# Reshaping a nanobody against a plant Trm112p-like protein

An arginine just behind the N-terminal methionine gave this site its signature: a positive charge next to a largely hydrophobic helical surface. The target was a Trm112p-like protein from green plants, and the binder a 117-residue nanobody. All structures and binding changes here were computed by a predictive model, and none was measured.

Target sequence: MRLLTHNMLACNIKGVTKGFPLGIEHTRLETKESELNADFLRHIFPKLDWKAFHEAAQSVGVNNIPDQVEPVMLDDDEFLRKFHHALLEVHLEEGALICPETGRRFPVTKGVPNMLLNEDEV

Starting nanobody: EVQLVESGGGLVQPGGSLRLSCVGSGRTIILYDMGWYRQAPGQEPEFLARIDLEGGTEYADSVKGRFTISRDLAKSTVYLQMDYLKPEDTAVYYCNADSSELGDNAWGQGTQVTVSS

Structure prediction before any mutation:
């Protein structure tokens, strides 16, 4: 699971109103290289919750992401490389995603988060 | 799971154009590789085009240069622009969303395209 996917996931338990961002616990991380697409990164940037992404990056050991991004940085190749790496090349393979409100754990196995809710949670 | 609804099919003359739309709901399409397939009666489904999560595209040789896949992430919509349509393009057209990362694969119900004079 990549941090792009993390930025788009939330806890949907009945009655939860602050189920985003999900906490991350990791037991296995992998780096998988992919082609950098600068136009995609510029397009996706305004669709991200940047604070959530920055915090998620830190939680997976990526500490080179600035907490604020100025528009000129989207033209900086070194920034785009760091952004691409954190967003799309770091994979959570084993661990869990944690509801910040309830503490409910959603296991991640082989890079796939199990977001299924129990009957009493819907 | 993502839910997909195709639209934009219809009757068109040979040499004409159509634009198909596929609207995703329930989950953002940004997490998916999006694709178009078609099936004519009595034939196997045929891959046409795919756009990956980062915007890379792939086309079947049979439609390359005539068909264009695109998307509007703000509208949660993927498009198939079909130009220079031929009678052999007559089929039901299906949208697909696939994510190995989410363990999720979804299909729309299809939209009929008929190319006839």
């Amino acid at each position: 699971m990549r941090l792009l996917t993390h930025n788009m996931l939330a806890c949907n338990i009945k009655g939860v109103t602050k189920g985003f961002p999900l906490g991350i616990e990791h037991t296995r991380l992998e780096t998988k290289e992919s082609e950098l697409n600068a136009d995609f990164l510029r397009h996706i940037f305004p669709k991200l919750d940047w604070k959530a992404f920055h915090e998620a990056a830190q939680s997976v050991g990526v500490n080179n992401i600035p907490d604020q991004v100025e528009p000129v940085m989207l033209d900086d190749d070194e920034f785009l490389r760091k952004f691409h790496h954190a967003l799309l090349e770091v994979h959570l393979e084993e661990g869990a995603l944690i509801c910040p409100e309830t503490g409910r754990r959603f296991p991640v196995t082989k890079g796939v988060p199990n977001m299924l809710l129990n009957e009493d949670e819907v | 799971e993502v839910q997909l609804v195709e639209s934009g099919g219809g009757l068109v003359q040979p040499g004409g154009s159509l634009r198909l739309s596929c609207v995703g709901s329930g989950r953002t399409i940004i997490l998916y590789d999006m694709g178009w397939y078609r099936q004519a009666p009595g034939q196997e489904p045929e891959f046409l085009a795919r756009i990956d999560l980062e915007g890379g595209t792939e086309y079947a040789d049979s439609v390359k240069g005539r068909f264009t896949i695109s998307r509007d992430l703000a509208k949660s919509t993927v498009y198939l622009q079909m130009d220079y349509l031929k009678p052999e393009d007559t089929a039901v057209y299906y949208c697909n969303a696939d994510s190995s990362e989410l363990g999720d694969n979804a299909w729309g119900q299809g939209t009929q395209v008929t190319v006839s004079s």

Numbering runs sequentially along each chain, without an antibody scheme, and every swap was in the nanobody.

At the start, E101 in CDR3 formed a salt bridge with target R2, hydrogen-bonded to the R2 backbone and T5, and packed against M1. In CDR1, T28, I30 and L31 all met target M8, with I30 also reaching I44 and L31 reaching L4 and T5. In CDR2, L53 lay against target R2 and L4, while E54 made a backbone hydrogen bond to N37 and touched L88. Framework L73 rested on target H43. This design served as the first lead.

## Round 1: L31Q+L102M

With the starting design as the baseline, L31Q+L102M lowered predicted affinity. Q31 kept target M8 but let go of L4 and T5. M102 settled against target M8 and L9, whereas leucine had only grazed T5, V112 and P113. Putting a polar amide on a hydrophobic patch may have cost more than the methionine returned.

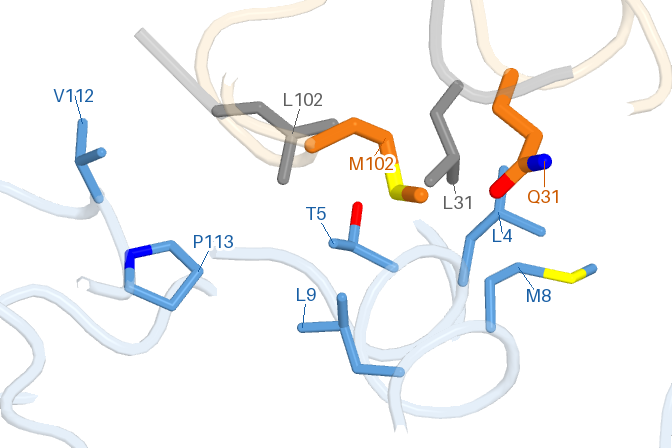
L102M and L31Q beside target L4, T5, M8 and L9, with old side chains gray, new ones orange and target residues blue. Only one of the repeated predictions is pictured each time, with dashes for its possible hydrogen bonds; the discussion ignores those that don't recur across predictions.

## Round 2: T28I+E54L+S100I+E101Y

For the T28I+E54L+S100I+E101Y variant, predicted affinity declined. The nanobody docked differently, with Y101 against target N37 and F40 and the salt bridge to R2 gone. I28 added target T5, but L54 lost the bond to N37 and I100 found no stable partner. Removing the acid plausibly freed the binder to shift.

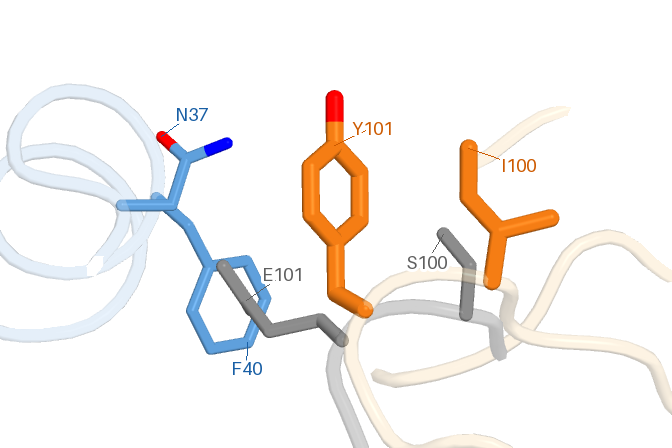
E101Y and S100I near target N37 and F40, with the old binder laid onto the new pose.

## Round 3: I30M+E54P+E101G+L102T

Our model estimated that I30M+E54P+E101G+L102T greatly diminished binding. It could not place the nanobody reliably, so there were no new contacts to read. Glycine removed the charge facing target R2 and proline constrained a backbone that had bonded to N37; either could have contributed.

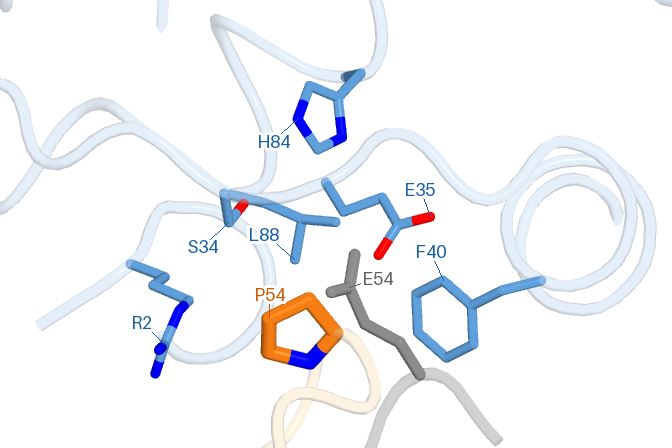
E54P with target S34, E35, F40, H84 and L88.

## Round 4: E101D

The E101D variant was predicted to gain a great deal of affinity, and it became the current lead. Aspartate kept the salt bridge and hydrogen bonds to target R2 and T5, and now packed against T5 as well. Being a methylene shorter, it probably held the same charge in a snugger, less flexible fit.

In this lead, L102 packed against target T5 and L9, E54 also bonded to S34, and I30 and L53 both reached F40.

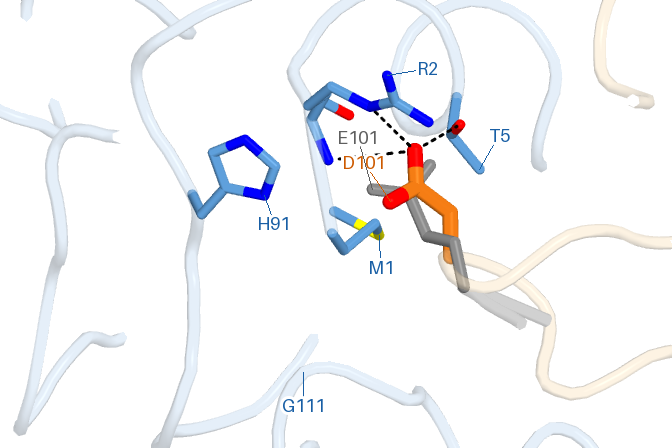
E101D with target M1, R2 and T5.

## Round 5: R27H+L31G+L53I+L102W

The modelled interaction of the R27H+L31G+L53I+L102W variant lost much of its strength against the current lead. No dependable docking emerged. Glycine stripped away the side chain covering target L4, T5 and M8, and tryptophan may have crowded T5 and L9, but the blame could not be divided.

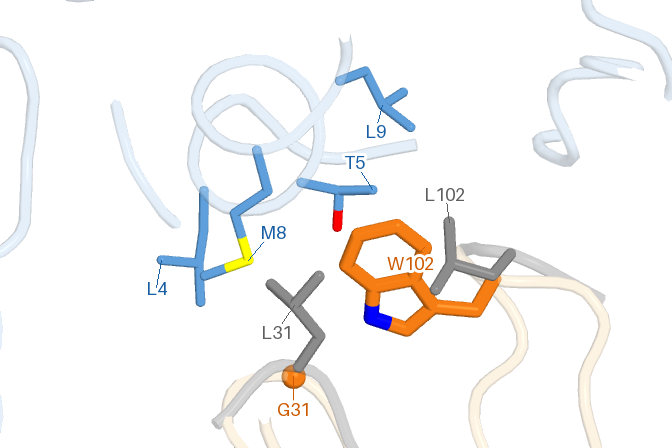
L102W and L31G with target L4, T5, M8 and L9.

## Round 6: E54F+L102Q

Relative to the current lead, E54F+L102Q sharply lowered predicted affinity. The binder's position was again uncertain. Phenylalanine could not reproduce the glutamate's hydrogen bond to target S34, and glutamine put a polar group where leucine had lain against T5 and L9.

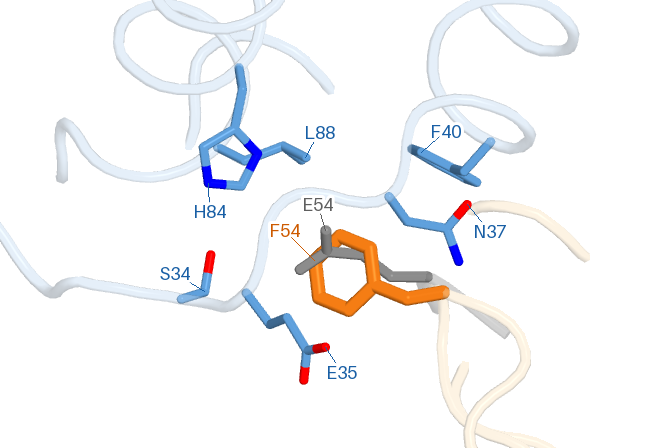
E54F with target S34, N37, F40 and L88.

## Round 7: L102V

For the L102V variant, computed affinity declined. Leucine had packed against target T5 and L9, whereas valine only brushed T5 and V112. Since both are hydrophobic, the shorter reach was the likely problem.

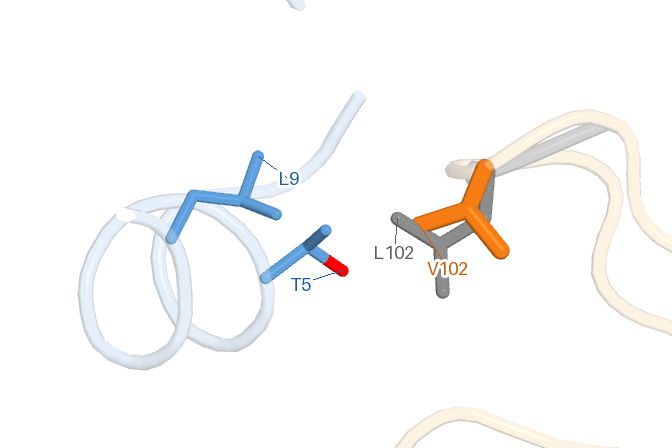
L102V with target T5 and L9.

## Round 8: E54G+L102W

Our model estimated that E54G+L102W severely diminished binding. It gave no trustworthy arrangement of the complex. Glycine removed the side chain that had met target S34 and L88. Tryptophan at 102 had now featured twice in large predicted losses, though never alone.

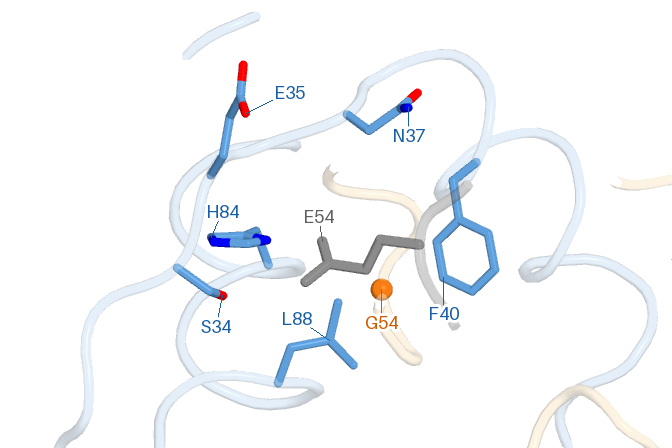
E54G with target S34, N37 and L88.

## Round 9: E54L+G56R+S100V+D101E

The E54L+G56R+S100V+D101E variant was expected to lose affinity. L54 gave up the hydrogen bonds to target S34 and N37, and L31 slipped off T5. V100 gained target V112 and T28 gained K47, while R56 made no lasting contact. E101 kept the salt bridge, but round 4 suggested that returning to glutamate was itself costly.

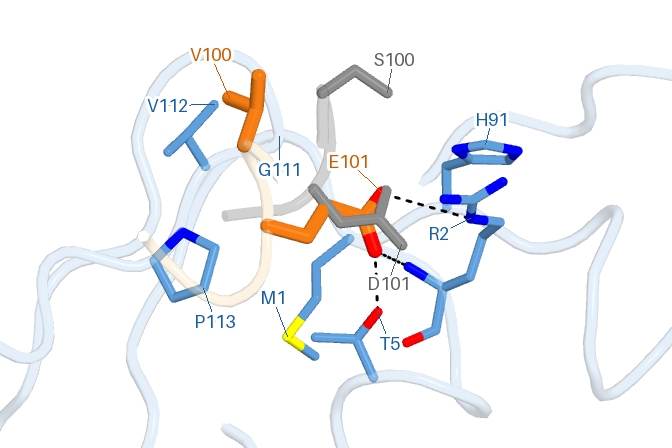
D101E and S100V with target M1, R2, T5 and V112.

## Round 10: L31F+S100N

The predicted interaction of the L31F+S100N variant fell far below that of the current lead. F31 held target M8 but lost L4 and T5, suggesting that the ring fitted poorly where leucine had sat. N100 remained as peripheral as serine, and a new hydrogen bond from E54 to target H84 did not compensate.

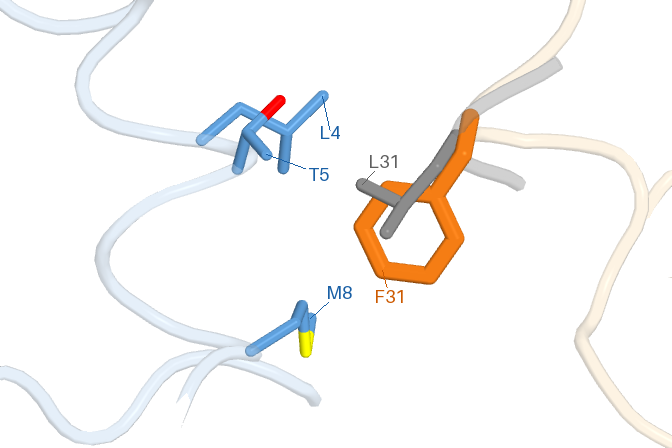
L31F with target L4, T5 and M8.

## Round 11: I30V+L53Y+S100D+D101S

Against the current lead, I30V+L53Y+S100D+D101S greatly lowered predicted affinity. The model settled on no reliable placement. The acid facing target R2 had moved one position along, apparently without replacing D101, although the bulky tyrosine near target L4 and F40 could also have interfered.

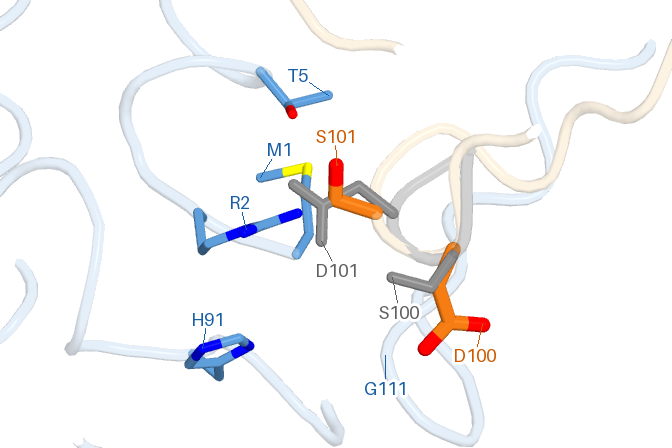
D101S and S100D near target M1, R2 and T5, with the variant laid onto the earlier design's pose.

## Round 12: R27S+T28S+I30V+E54I

For the R27S+T28S+I30V+E54I variant, predicted affinity held roughly steady, and the lead stayed. The serines dropped only faint contacts with target L9 and M8. V30 kept target F40 and I44 and added M8. I54 lost target S34 and L88 but kept the backbone bond to N37 and packed against F40. Position 54 thus seemed not to require a charge.

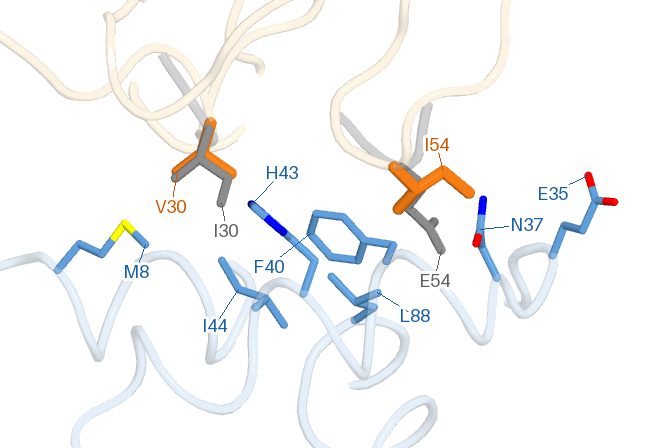
E54I and I30V with target M8, N37, F40, I44 and L88.

## Round 13: D101N

Our model estimated that D101N drastically diminished binding. The nanobody could no longer be docked with confidence. Asparagine is almost the same size as aspartate and can still hydrogen-bond, but it is neutral. This was the cleanest evidence that the charge opposite target R2 mattered.

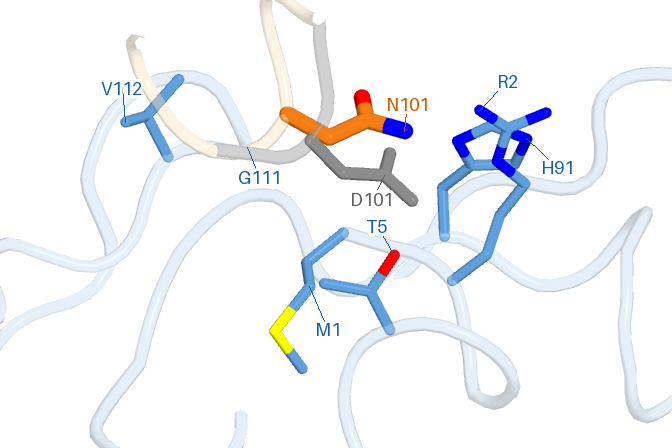
D101N near target M1, R2 and T5, with the variant laid onto the earlier design's pose.

## Round 14: I29Y+E54Q

The I29Y+E54Q variant was predicted to gain affinity, and it took over as the current lead. Q54 kept target N37 and L88, added F40, and traded the S34 hydrogen bond for bonds to H84 and the E35 backbone. L102 came off target T5. An amide both donates and accepts hydrogen bonds, which may have suited this polar rim. Residue 29 made no stable target contact before or after, but an indirect effect remained possible.

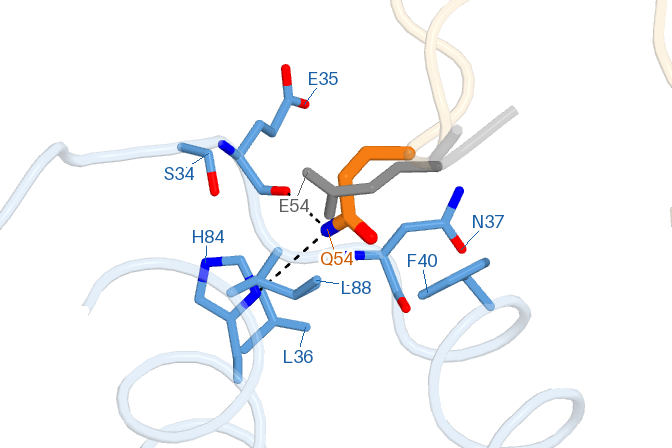
E54Q with target S34, E35, N37, F40, H84 and L88.

## Round 15: L31F

The modelled interaction of the L31F variant weakened greatly against the current lead. F31 touched target L4, M8 and I44 but lost T5. Its neighbor I30 lost target F40, though L102 regained T5. With the swap now isolated, the rigid ring looked too bulky for this spot, hydrophobic as it was.

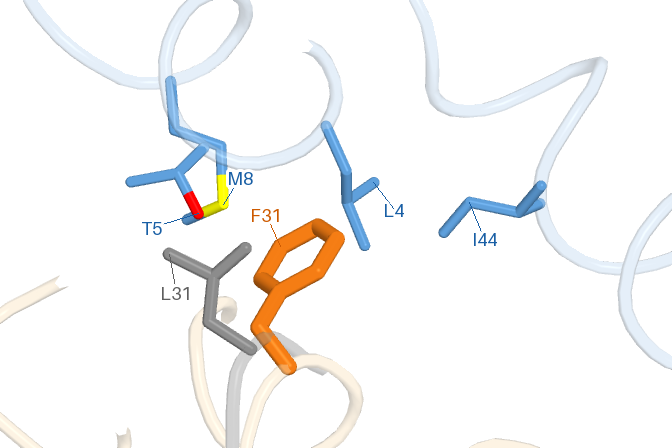
L31F with target L4, T5, M8 and I44.

## Round 16: L53I

With the current lead as the baseline, L53I left predicted affinity about level and was not kept. Both isomers packed against target F40. Q54 lost its bond to the target E35 backbone at no evident cost.

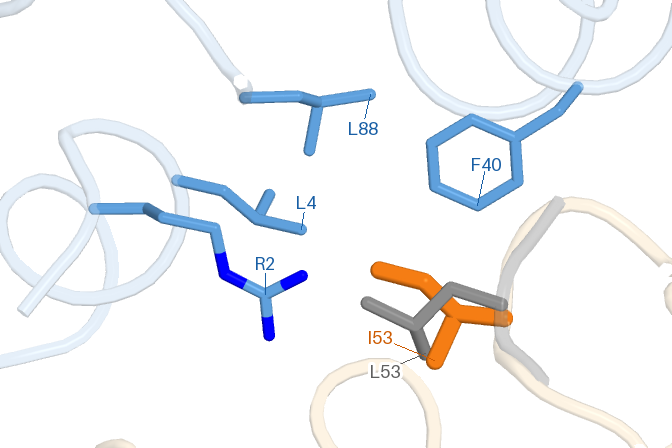
L53I with target R2, L4, F40 and L88.

## Round 17: T28L+M34V+L53I+S100G

For the T28L+M34V+L53I+S100G variant, predicted affinity improved, making it the current lead. L28 packed against target M8, where threonine had by then no stable contact, and I30 joined it. I53 stayed on target F40, and Q54 again lost the E35 bond. Binder V34 stayed clear of the target, and G100 merely skimmed V112. Fuller burial of M8 was a plausible explanation, though T28L was never tried alone.

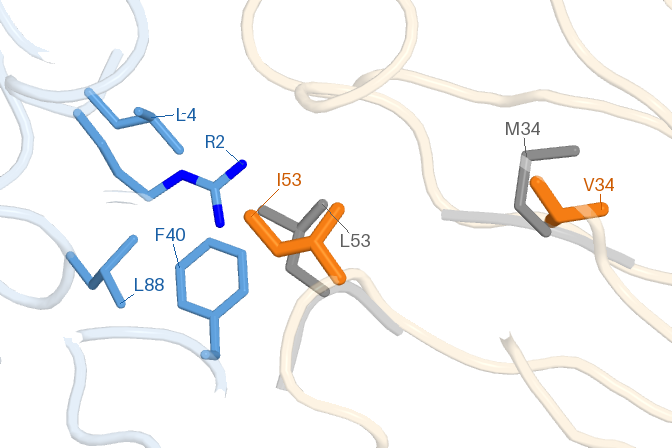
L53I and M34V, with target R2, L4, F40 and L88.

## Round 18: L28P

Our model estimated that L28P diminished binding. Proline still met target M8, but R27 lost a hydrogen bond to the M8 backbone, I53 left F40, and Q54 lost H84. Renewed contacts from Q54 to target E35 and from L102 to T5 did not make up for this. Proline's constrained backbone may have shifted CDR1 and the binder with it.

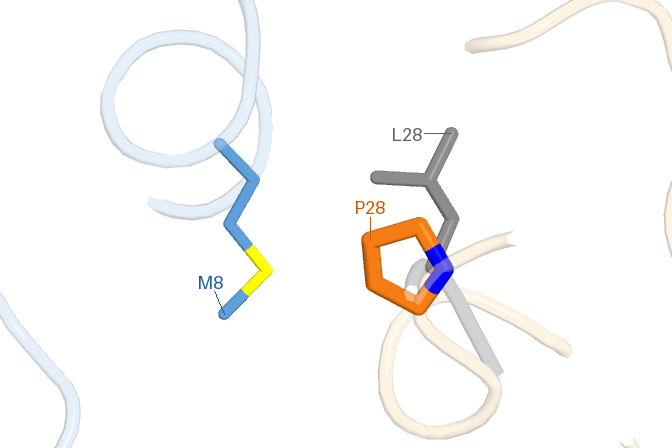
L28P with target M8.

## The final design

The best design came from round 17 and carried T28L+I29Y+M34V+L53I+E54Q+S100G+E101D. Its modelled interface was confident, and its predicted binding far exceeded that of the start.

Final nanobody: EVQLVESGGGLVQPGGSLRLSCVGSGRLYILYDVGWYRQAPGQEPEFLARIDIQGGTEYADSVKGRFTISRDLAKSTVYLQMDYLKPEDTAVYYCNADSGDLGDNAWGQGTQVTVSS

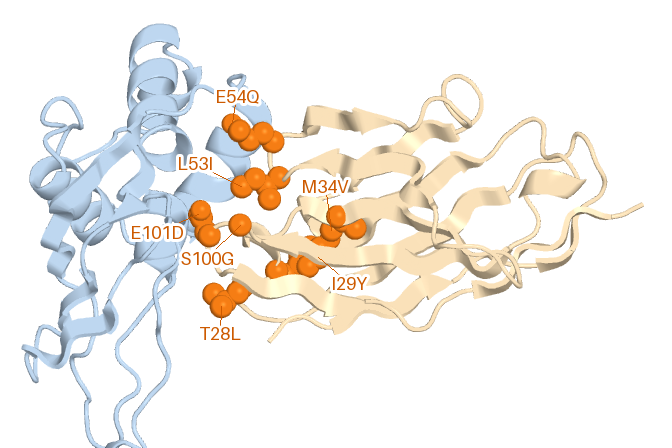
The whole final complex, with the target pale blue, the binder pale orange and side chains that differ from the start as orange spheres.

## What this target wants

Above all, the predictions favored a short acid at binder position 101, paired with target R2 and hydrogen-bonded to T5. Aspartate clearly beat glutamate, and neutral asparagine fared very poorly.

They also favored aliphatic side chains over the target's hydrophobic patch: L31 on L4, T5 and M8; I30 across M8, F40 and I44; L28 on M8; and leucine or isoleucine at 53 on F40. Binder R27 added a bond to the target M8 backbone, and framework L73, never varied, covered F40 and H43.

At binder position 54, the favored design used glutamine, which in the final model bonded to target S34, N37 and H84, although isoleucine was tolerated in one combination. Leucine was preferred to valine at 102, despite making no firm contact in the final model.

The clearest things to avoid were losing the charge at 101, phenylalanine at 31 and proline at 28. Tryptophan at 102 and glycine at 31 or 54 were also suspect, but appeared only alongside other swaps.